A tryptophan near the C-terminus of ubiquitin-conjugating enzyme E2 2 is the landmark of this binding site, which also takes in a stretch of β-sheet, several acidic loops and the end of the first helix. The binder is a helical miniprotein of 67 residues.

Target sequence: MSTSARRRLMRDFKRMQTDAPAGVSASPVSDNIMTWNAVILGPEDTPFEDGTFRLVIQFDEQYPNKPPGVKFISKMFHPNVYASGDLCLDILQNRWSPTYDVAAILTSIQSSLLNDPNNSSPANAEAAQLHKDNRQEYIRRVKETVEASWAL

Starting binder: SRTFREIDELAERILALSDEDMKERIKRTFNNGDGQLFLALHQKAMRRPRAKAVFREALREFKRENR

This is the structural model for those sequences.
Amino acid sequence: MSTSARRRLMRDFKRMQTDAPAGVSASPVSDNIMTWNAVILGPEDTPFEDGTFRLVIQFDEQYPNKPPGVKFISKMFHPNVYASGDLCLDILQNRWSPTYDVAAILTSIQSSLLNDPNNSSPANAEAAQLHKDNRQEYIRRVKETVEASWAL
Amino acid sequence: SRTFREIDELAERILALSDEDMKERIKRTFNNGDGQLFLALHQKAMRRPRAKAVFREALREFKRENR
């Protein structure tokens, strides 16, 4: 019998097949609806521009009542992304809503996280400090990761 | 809807096209929001220097045409 989480993920999958937001793509890994690969294109007019950043999204049976786990596989240099690839984003934590789906999650990462880094609660202290105190060096470091997103 | 196998086979056929035809097919996945095909193409292209270059150029052209 299909679970409620799996039924919701099938709806999310259909949306990503027919009506995906611009600049993001995601699909379940083969034979496992509970684990998805995703790619986010870096937003225009940010240091992340032109990057192709890979992520993994891990669901469990509590979805959509609880948010999924989200982790960058691509190397990132961002105040709110840990060296492990784990990220801090309020809609994946205390501002989660069961009405959010895969498209909403990816759009929020692209348009909020990447577009508007938050220095108040840094996951990466070096990135946060450069973002605040040496914007040119921050940009240089981010652009290194943009180029790395095109390497394996 | 299409199966994972059908998408994988389509992605392989696209990556076997001429550079120009491959680029236009990749750009089409951006335009129509075909995320499944886009992800398959992206994943395969990253392992193939020729395909990676074409994919990167397709993205660049898509952005210019849709600015």

All structures and binding effects described here are predictions, and none has been measured.

At the start, the binder's helix 3 lies across the target's sheet, while binder residues M46, K52, F55, R56 and L59 gather around the tryptophan, target W150. Each mutant is made from the best design so far and compared with it.

## Mutant 1: F38N/R56Y

F38N/R56Y is predicted to bind far worse than the start. Binder F38 rests on target S25, V39 and L41, and binder R56 lies against target W150 while pairing with E147. Asparagine gives up hydrophobic surface and tyrosine gives up charge. Either could be responsible, and the mutant cannot be placed reliably on the target.

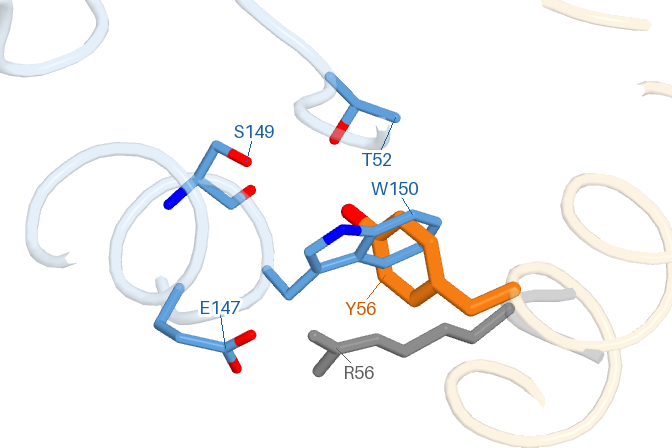
R56Y laid onto the earlier pose, with the old side chain gray, the new one orange, and target T52, E147, S149 and W150 blue. In every panel, a dashed line is a polar contact in that particular model; a bond that most other predictions lack is treated as absent in the text.

## Mutant 2: H42E/R47F

H42E/R47F scores far below the start. In helix 3, H42 covers target V39 and hydrogen-bonds to T52, while binder R47 leans on target L152. A carboxylate beside valine is plausibly costly, but no dependable binding mode emerges, and the two effects cannot be separated.

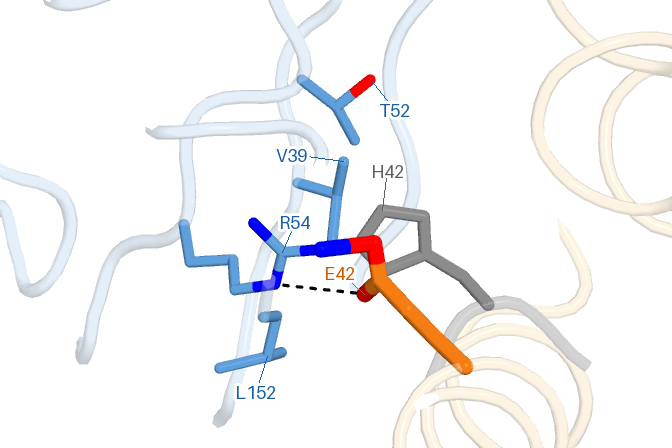
H42E beside target V39, T52, R54 and L152.

## Mutant 3: Q43F

Q43F is predicted to improve binding and becomes the best design so far. The glutamine in helix 3 only grazes target N37, whereas the ring spreads over target N37, V39 and R54, probably burying more of the sheet. Binder G33 also gains a backbone hydrogen bond with target D19.

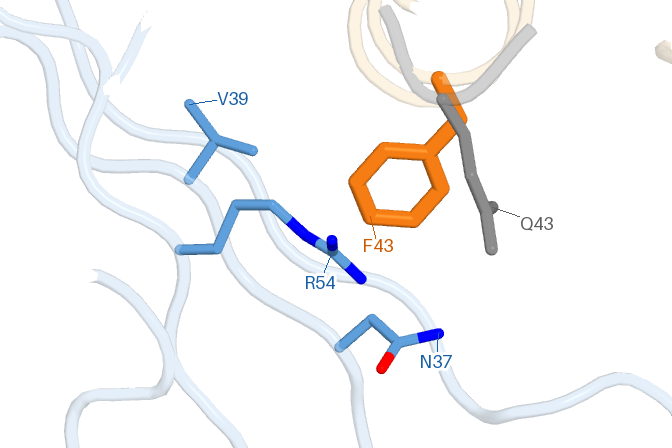
Q43F with target N37, V39 and R54.

## Mutant 4: F38L/K52L

F38L/K52L is computed to be strongly unfavorable and is dropped. Binder K52 both lies along target W150 and hydrogen-bonds to its backbone, a bond leucine's side chain cannot make. The binder also loses its F38 ring from the sheet. With no trustworthy complex to inspect, both remain suspects.

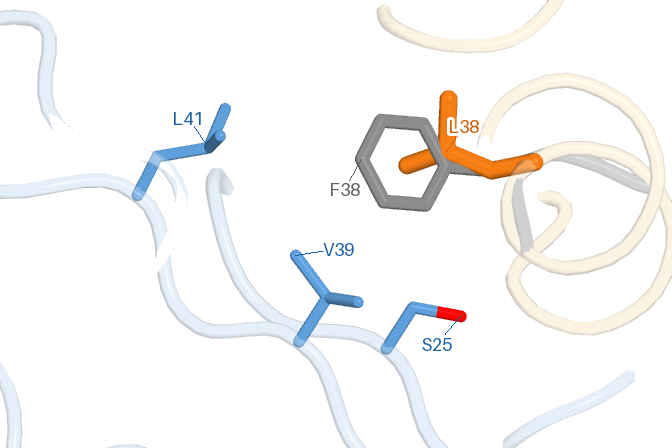
F38L superposed on the earlier pose, near target S25, V39 and L41.

## Mutant 5: L39V

L39V is expected to reduce affinity, so leucine stays. From helix 3 it reaches target A26, S27, N37 and V39; valine picks up S25 but loses S27 and V39. Backbone bonds from binder G33 and G35 to target D19, A20 and M16 also disappear, suggesting that the shorter side chain changes how the helix sits.

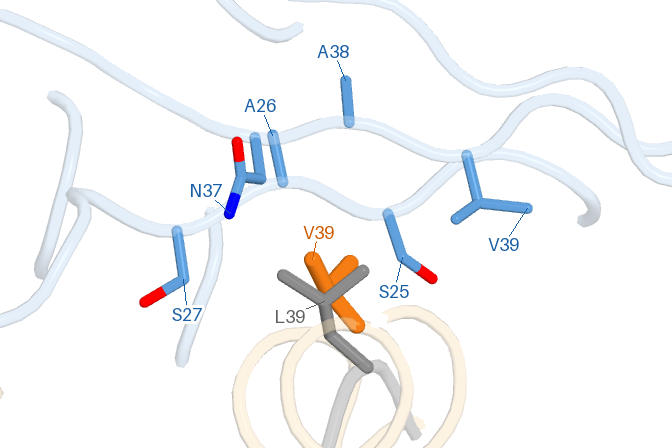
L39V among target S25, A26, S27, N37, A38 and V39.

## Mutant 6: F30L

F30L scores below the best design so far and is set aside. In helix 2, F30 has no persistent target contact, and leucine merely brushes target L41. Despite some added packing elsewhere, binder G33 and G35 again lose their backbone bonds to the target, so the cost may be indirect.

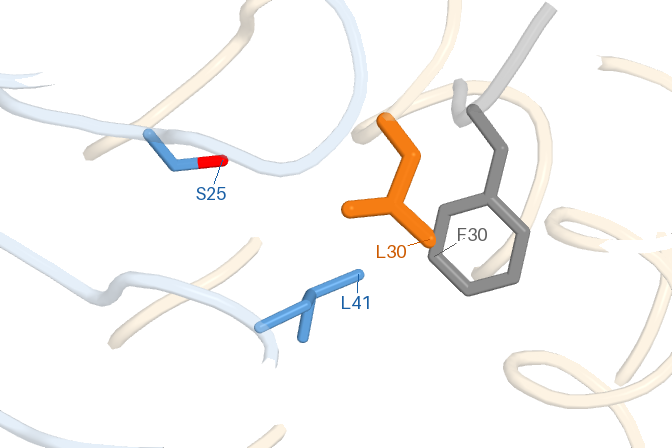
F30L near target S25 and L41.

## Mutant 7: L59I/F62W

L59I/F62W, in helix 4, is predicted to bind better and is carried forward. Isoleucine keeps leucine's contacts with target L41 and W150 but leaves D50. Tryptophan reaches target A22, where phenylalanine had no lasting partner. Target D50 now pairs with binder R56 and R60 instead of K63, and binder F30 settles on target L41. The gain could come from either replacement or both.

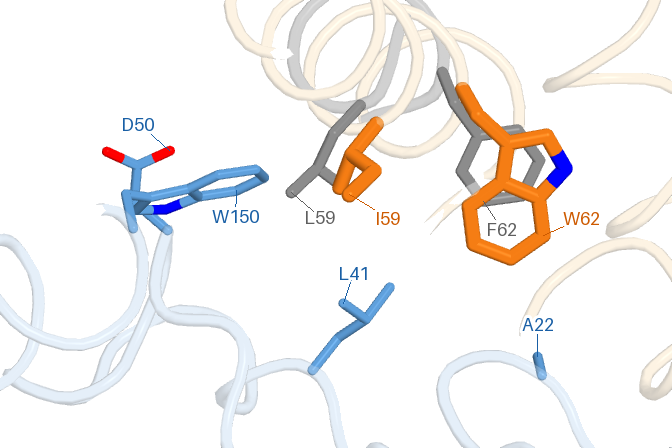
L59I/F62W with target A22, L41, D50 and W150.

## Mutant 8: D34Y/F38I

D34Y/F38I is predicted to impair binding severely and is rejected. Binder D34, in the loop before helix 3, only skims target M16 and Q17, while binder F38 sits on target S25 and V39. Once more a mutant lacking F38 has no credible pose, though a second replacement clouds each case.

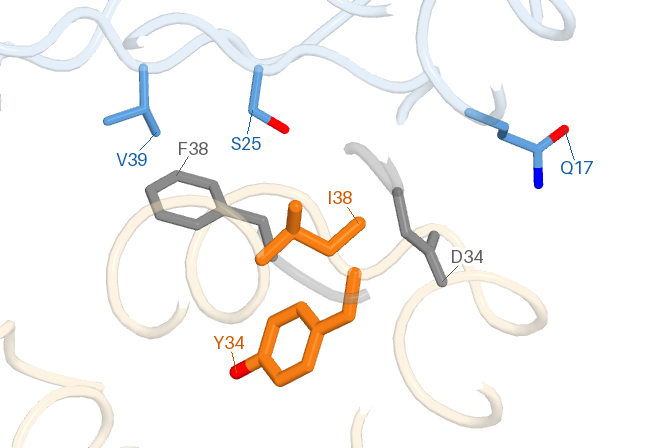
D34Y/F38I near target Q17, S25 and V39.

## Mutant 9: F55L

F55L is expected to enhance affinity greatly and is kept. The phenylalanine in helix 4 hardly meets target W150, yet the smaller leucine nestles against it, presumably because its shape fits the indole better. Binder L39 also adds contacts with target N37 and A38, although binder F38 leaves target V39 and binder G35 loses a bond to target S25.

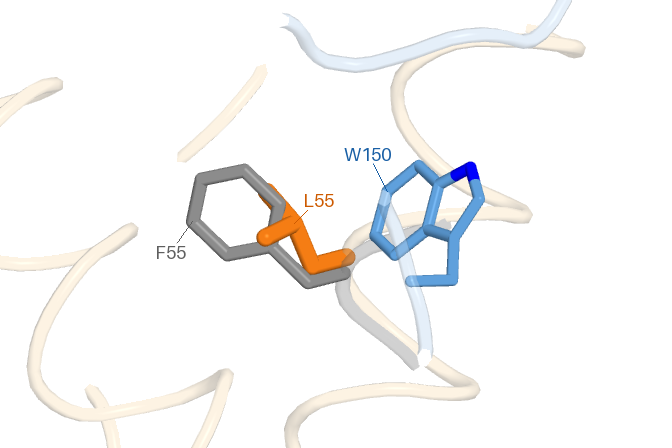
F55L beside target W150.

## Mutant 10: G33L

G33L is computed to be unfavorable, and glycine remains. This loop glycine makes backbone hydrogen bonds with target T18, D19 and A20. Leucine keeps the latter two and lies against D19. Glycine's conformational freedom may be worth more here than the added packing.

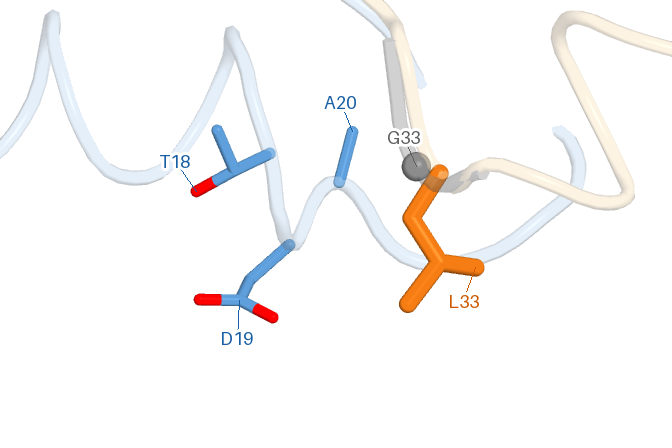
G33L with target T18, D19 and A20.

## Mutant 11: F30L/F43Q

F30L/F43Q scores above the best design so far and takes its place. Both positions loosen their hold: binder L30 only brushes target L41, and the restored Q43 trades packing on target N37 and R54 for a glancing contact with N37. Elsewhere, binder F4 gains target F13, binder H42 gains target R54, and binder G33 loses its bond to target T18.

These contacts do not readily explain the result. Mutants 3 and 6 favored phenylalanine at each position, so the preferences may depend on each other or on the intervening changes in helix 4.

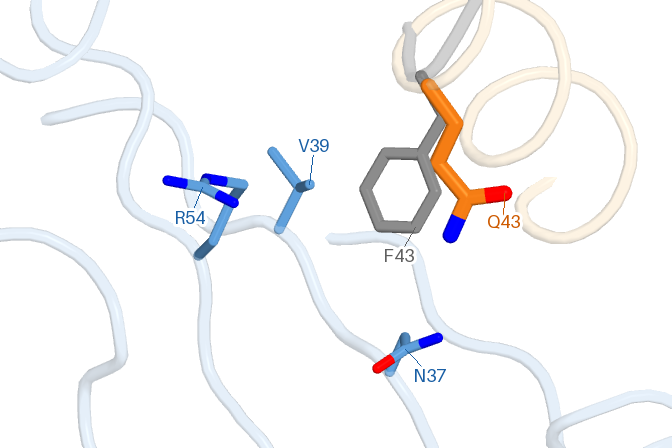
F43Q with target N37, V39 and R54.

## Mutant 12: F4H/G35Y

F4H/G35Y is predicted to bind much worse and is discarded. In helix 1, histidine gives up phenylalanine's packing on target F13 and S30. Tyrosine, at the start of helix 3, spreads over target F13, M16, Q17 and S25 through S27, but the backbone bonds to target M16, D19 and A20 vanish. Its bulk may wedge the main chains apart, though F4H could share the blame.

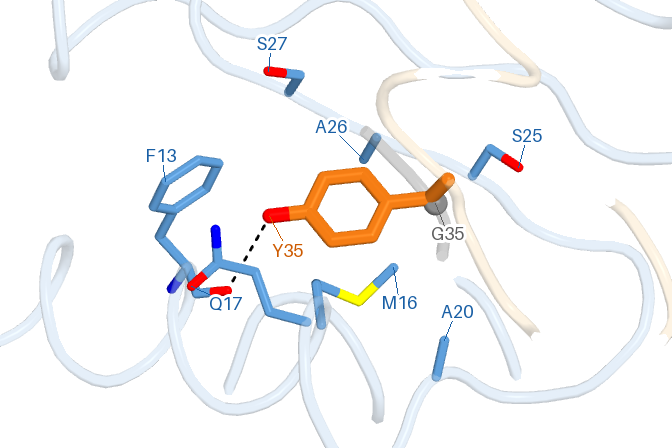
G35Y among target F13, M16, Q17, A20, S25, A26 and S27.

## Mutant 13: H42D

H42D is expected to reduce affinity, so histidine is retained. Aspartate forms a salt bridge with target R54 but surrenders the packing on V39 and R54 and the hydrogen bond to T52. The ion pair apparently does not repay those losses.

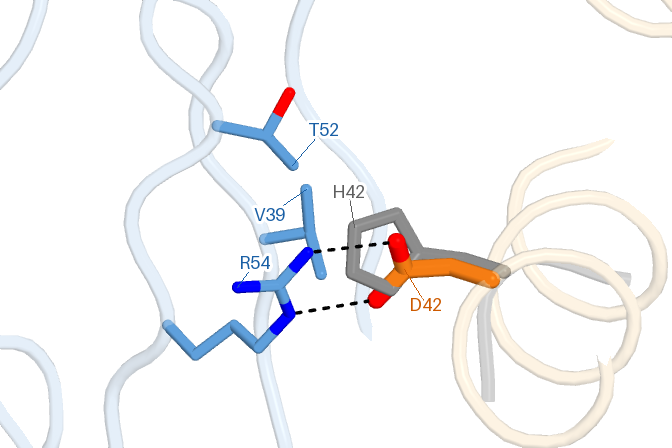
H42D beside target V39, T52 and R54.

## Mutant 14: R56L

R56L is computed to be highly unfavorable and goes no further. The arginine bridges target D50 and E147 while lying against W150. Leucine offers only hydrophobic surface, and no reliable complex is found. Charge and reach both seem important, consistent with the tyrosine in mutant 1.

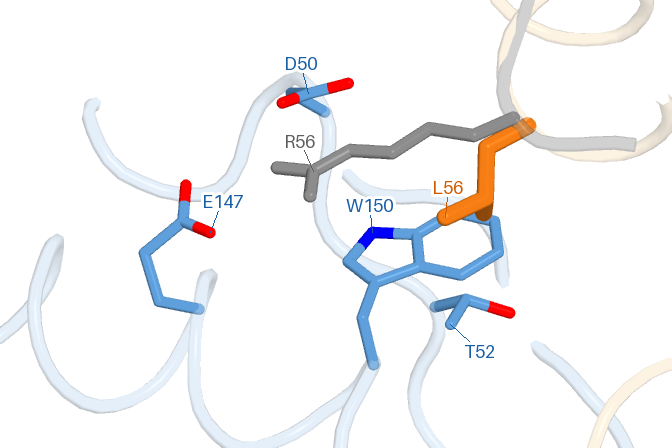
R56L overlaid on the earlier pose, with target D50, T52, E147 and W150.

## Mutant 15: D34L

D34L scores far below the best design so far, which stands. The aspartate scarcely meets target M16 and Q17, and leucine just grazes Q17. Yet binder G33 loses its bonds to target D19 and A20, and binder F4 leaves target F13. Aspartate may shape the loop or cap helix 3, which would also implicate D34Y in mutant 8.

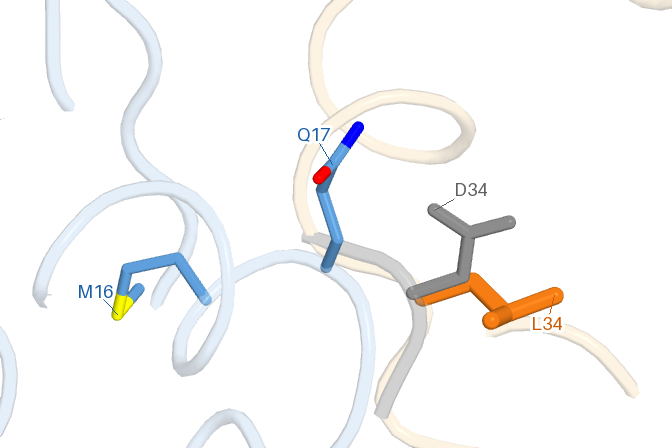
D34L near target M16 and Q17.

## Mutant 16: M46I

M46I is predicted to leave binding about the same, and methionine stays. Either side chain reaches from helix 3 to target W150 and L152. Extra packing of binder F38 and H42 on target L41 and T52 brings no evident benefit.

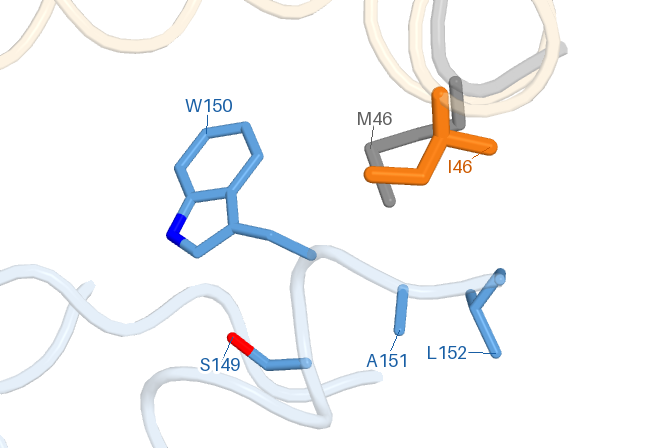
M46I with target S149, W150, A151 and L152.

## Mutant 17: W62K

W62K is predicted to impair binding and is not adopted. The indole covers target A22 and G23, whereas lysine finds no stable partner, and binder K63 loses its salt bridge to target E44. A broad ring probably suits these small loop residues.

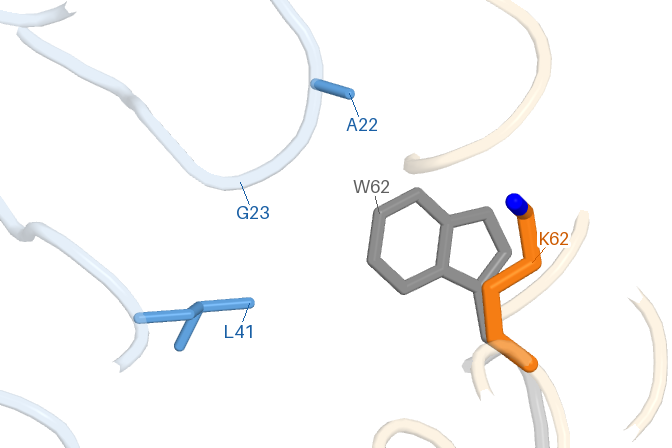
W62K near target A22, G23 and L41.

## What the target wants

The best design overall is mutant 11, which differs from the start by F30L/F55L/L59I/F62W. It is predicted to bind far better, with a confidently modelled interface.

Final binder: SRTFREIDELAERILALSDEDMKERIKRTLNNGDGQLFLALHQKAMRRPRAKAVLREAIREWKRENR

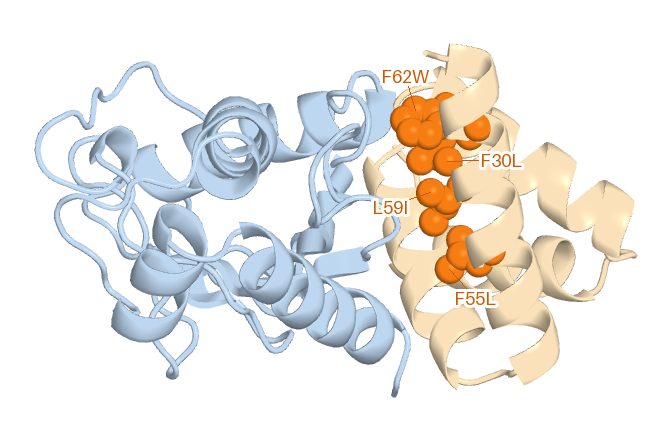
The final complex, with the target pale blue, the binder pale orange and side chains that differ from the start as orange spheres.

Around target W150, the predictions favor close-fitting aliphatic side chains: leucine at binder position 55, methionine or isoleucine at 46, and isoleucine at 59, tested only alongside W62. Binder K52 and R56 complete this enclosure. The target's acidic residues call for long cationic partners, most clearly R56, with R60 and K63 also forming salt bridges. Tryptophan at binder position 62 suits target A22 and G23.

On the sheet, the favored binder residues are L39, H42 and probably F38, while the choices at 30 and 43 depend on context. The binder's G33, D34 and G35 are best left intact, since they appear to support backbone pairing with the target. The predictions argue against bulky side chains in that turn, a shorter one at 39, an acid at 42, lysine at 62 and loss of the charge at 56.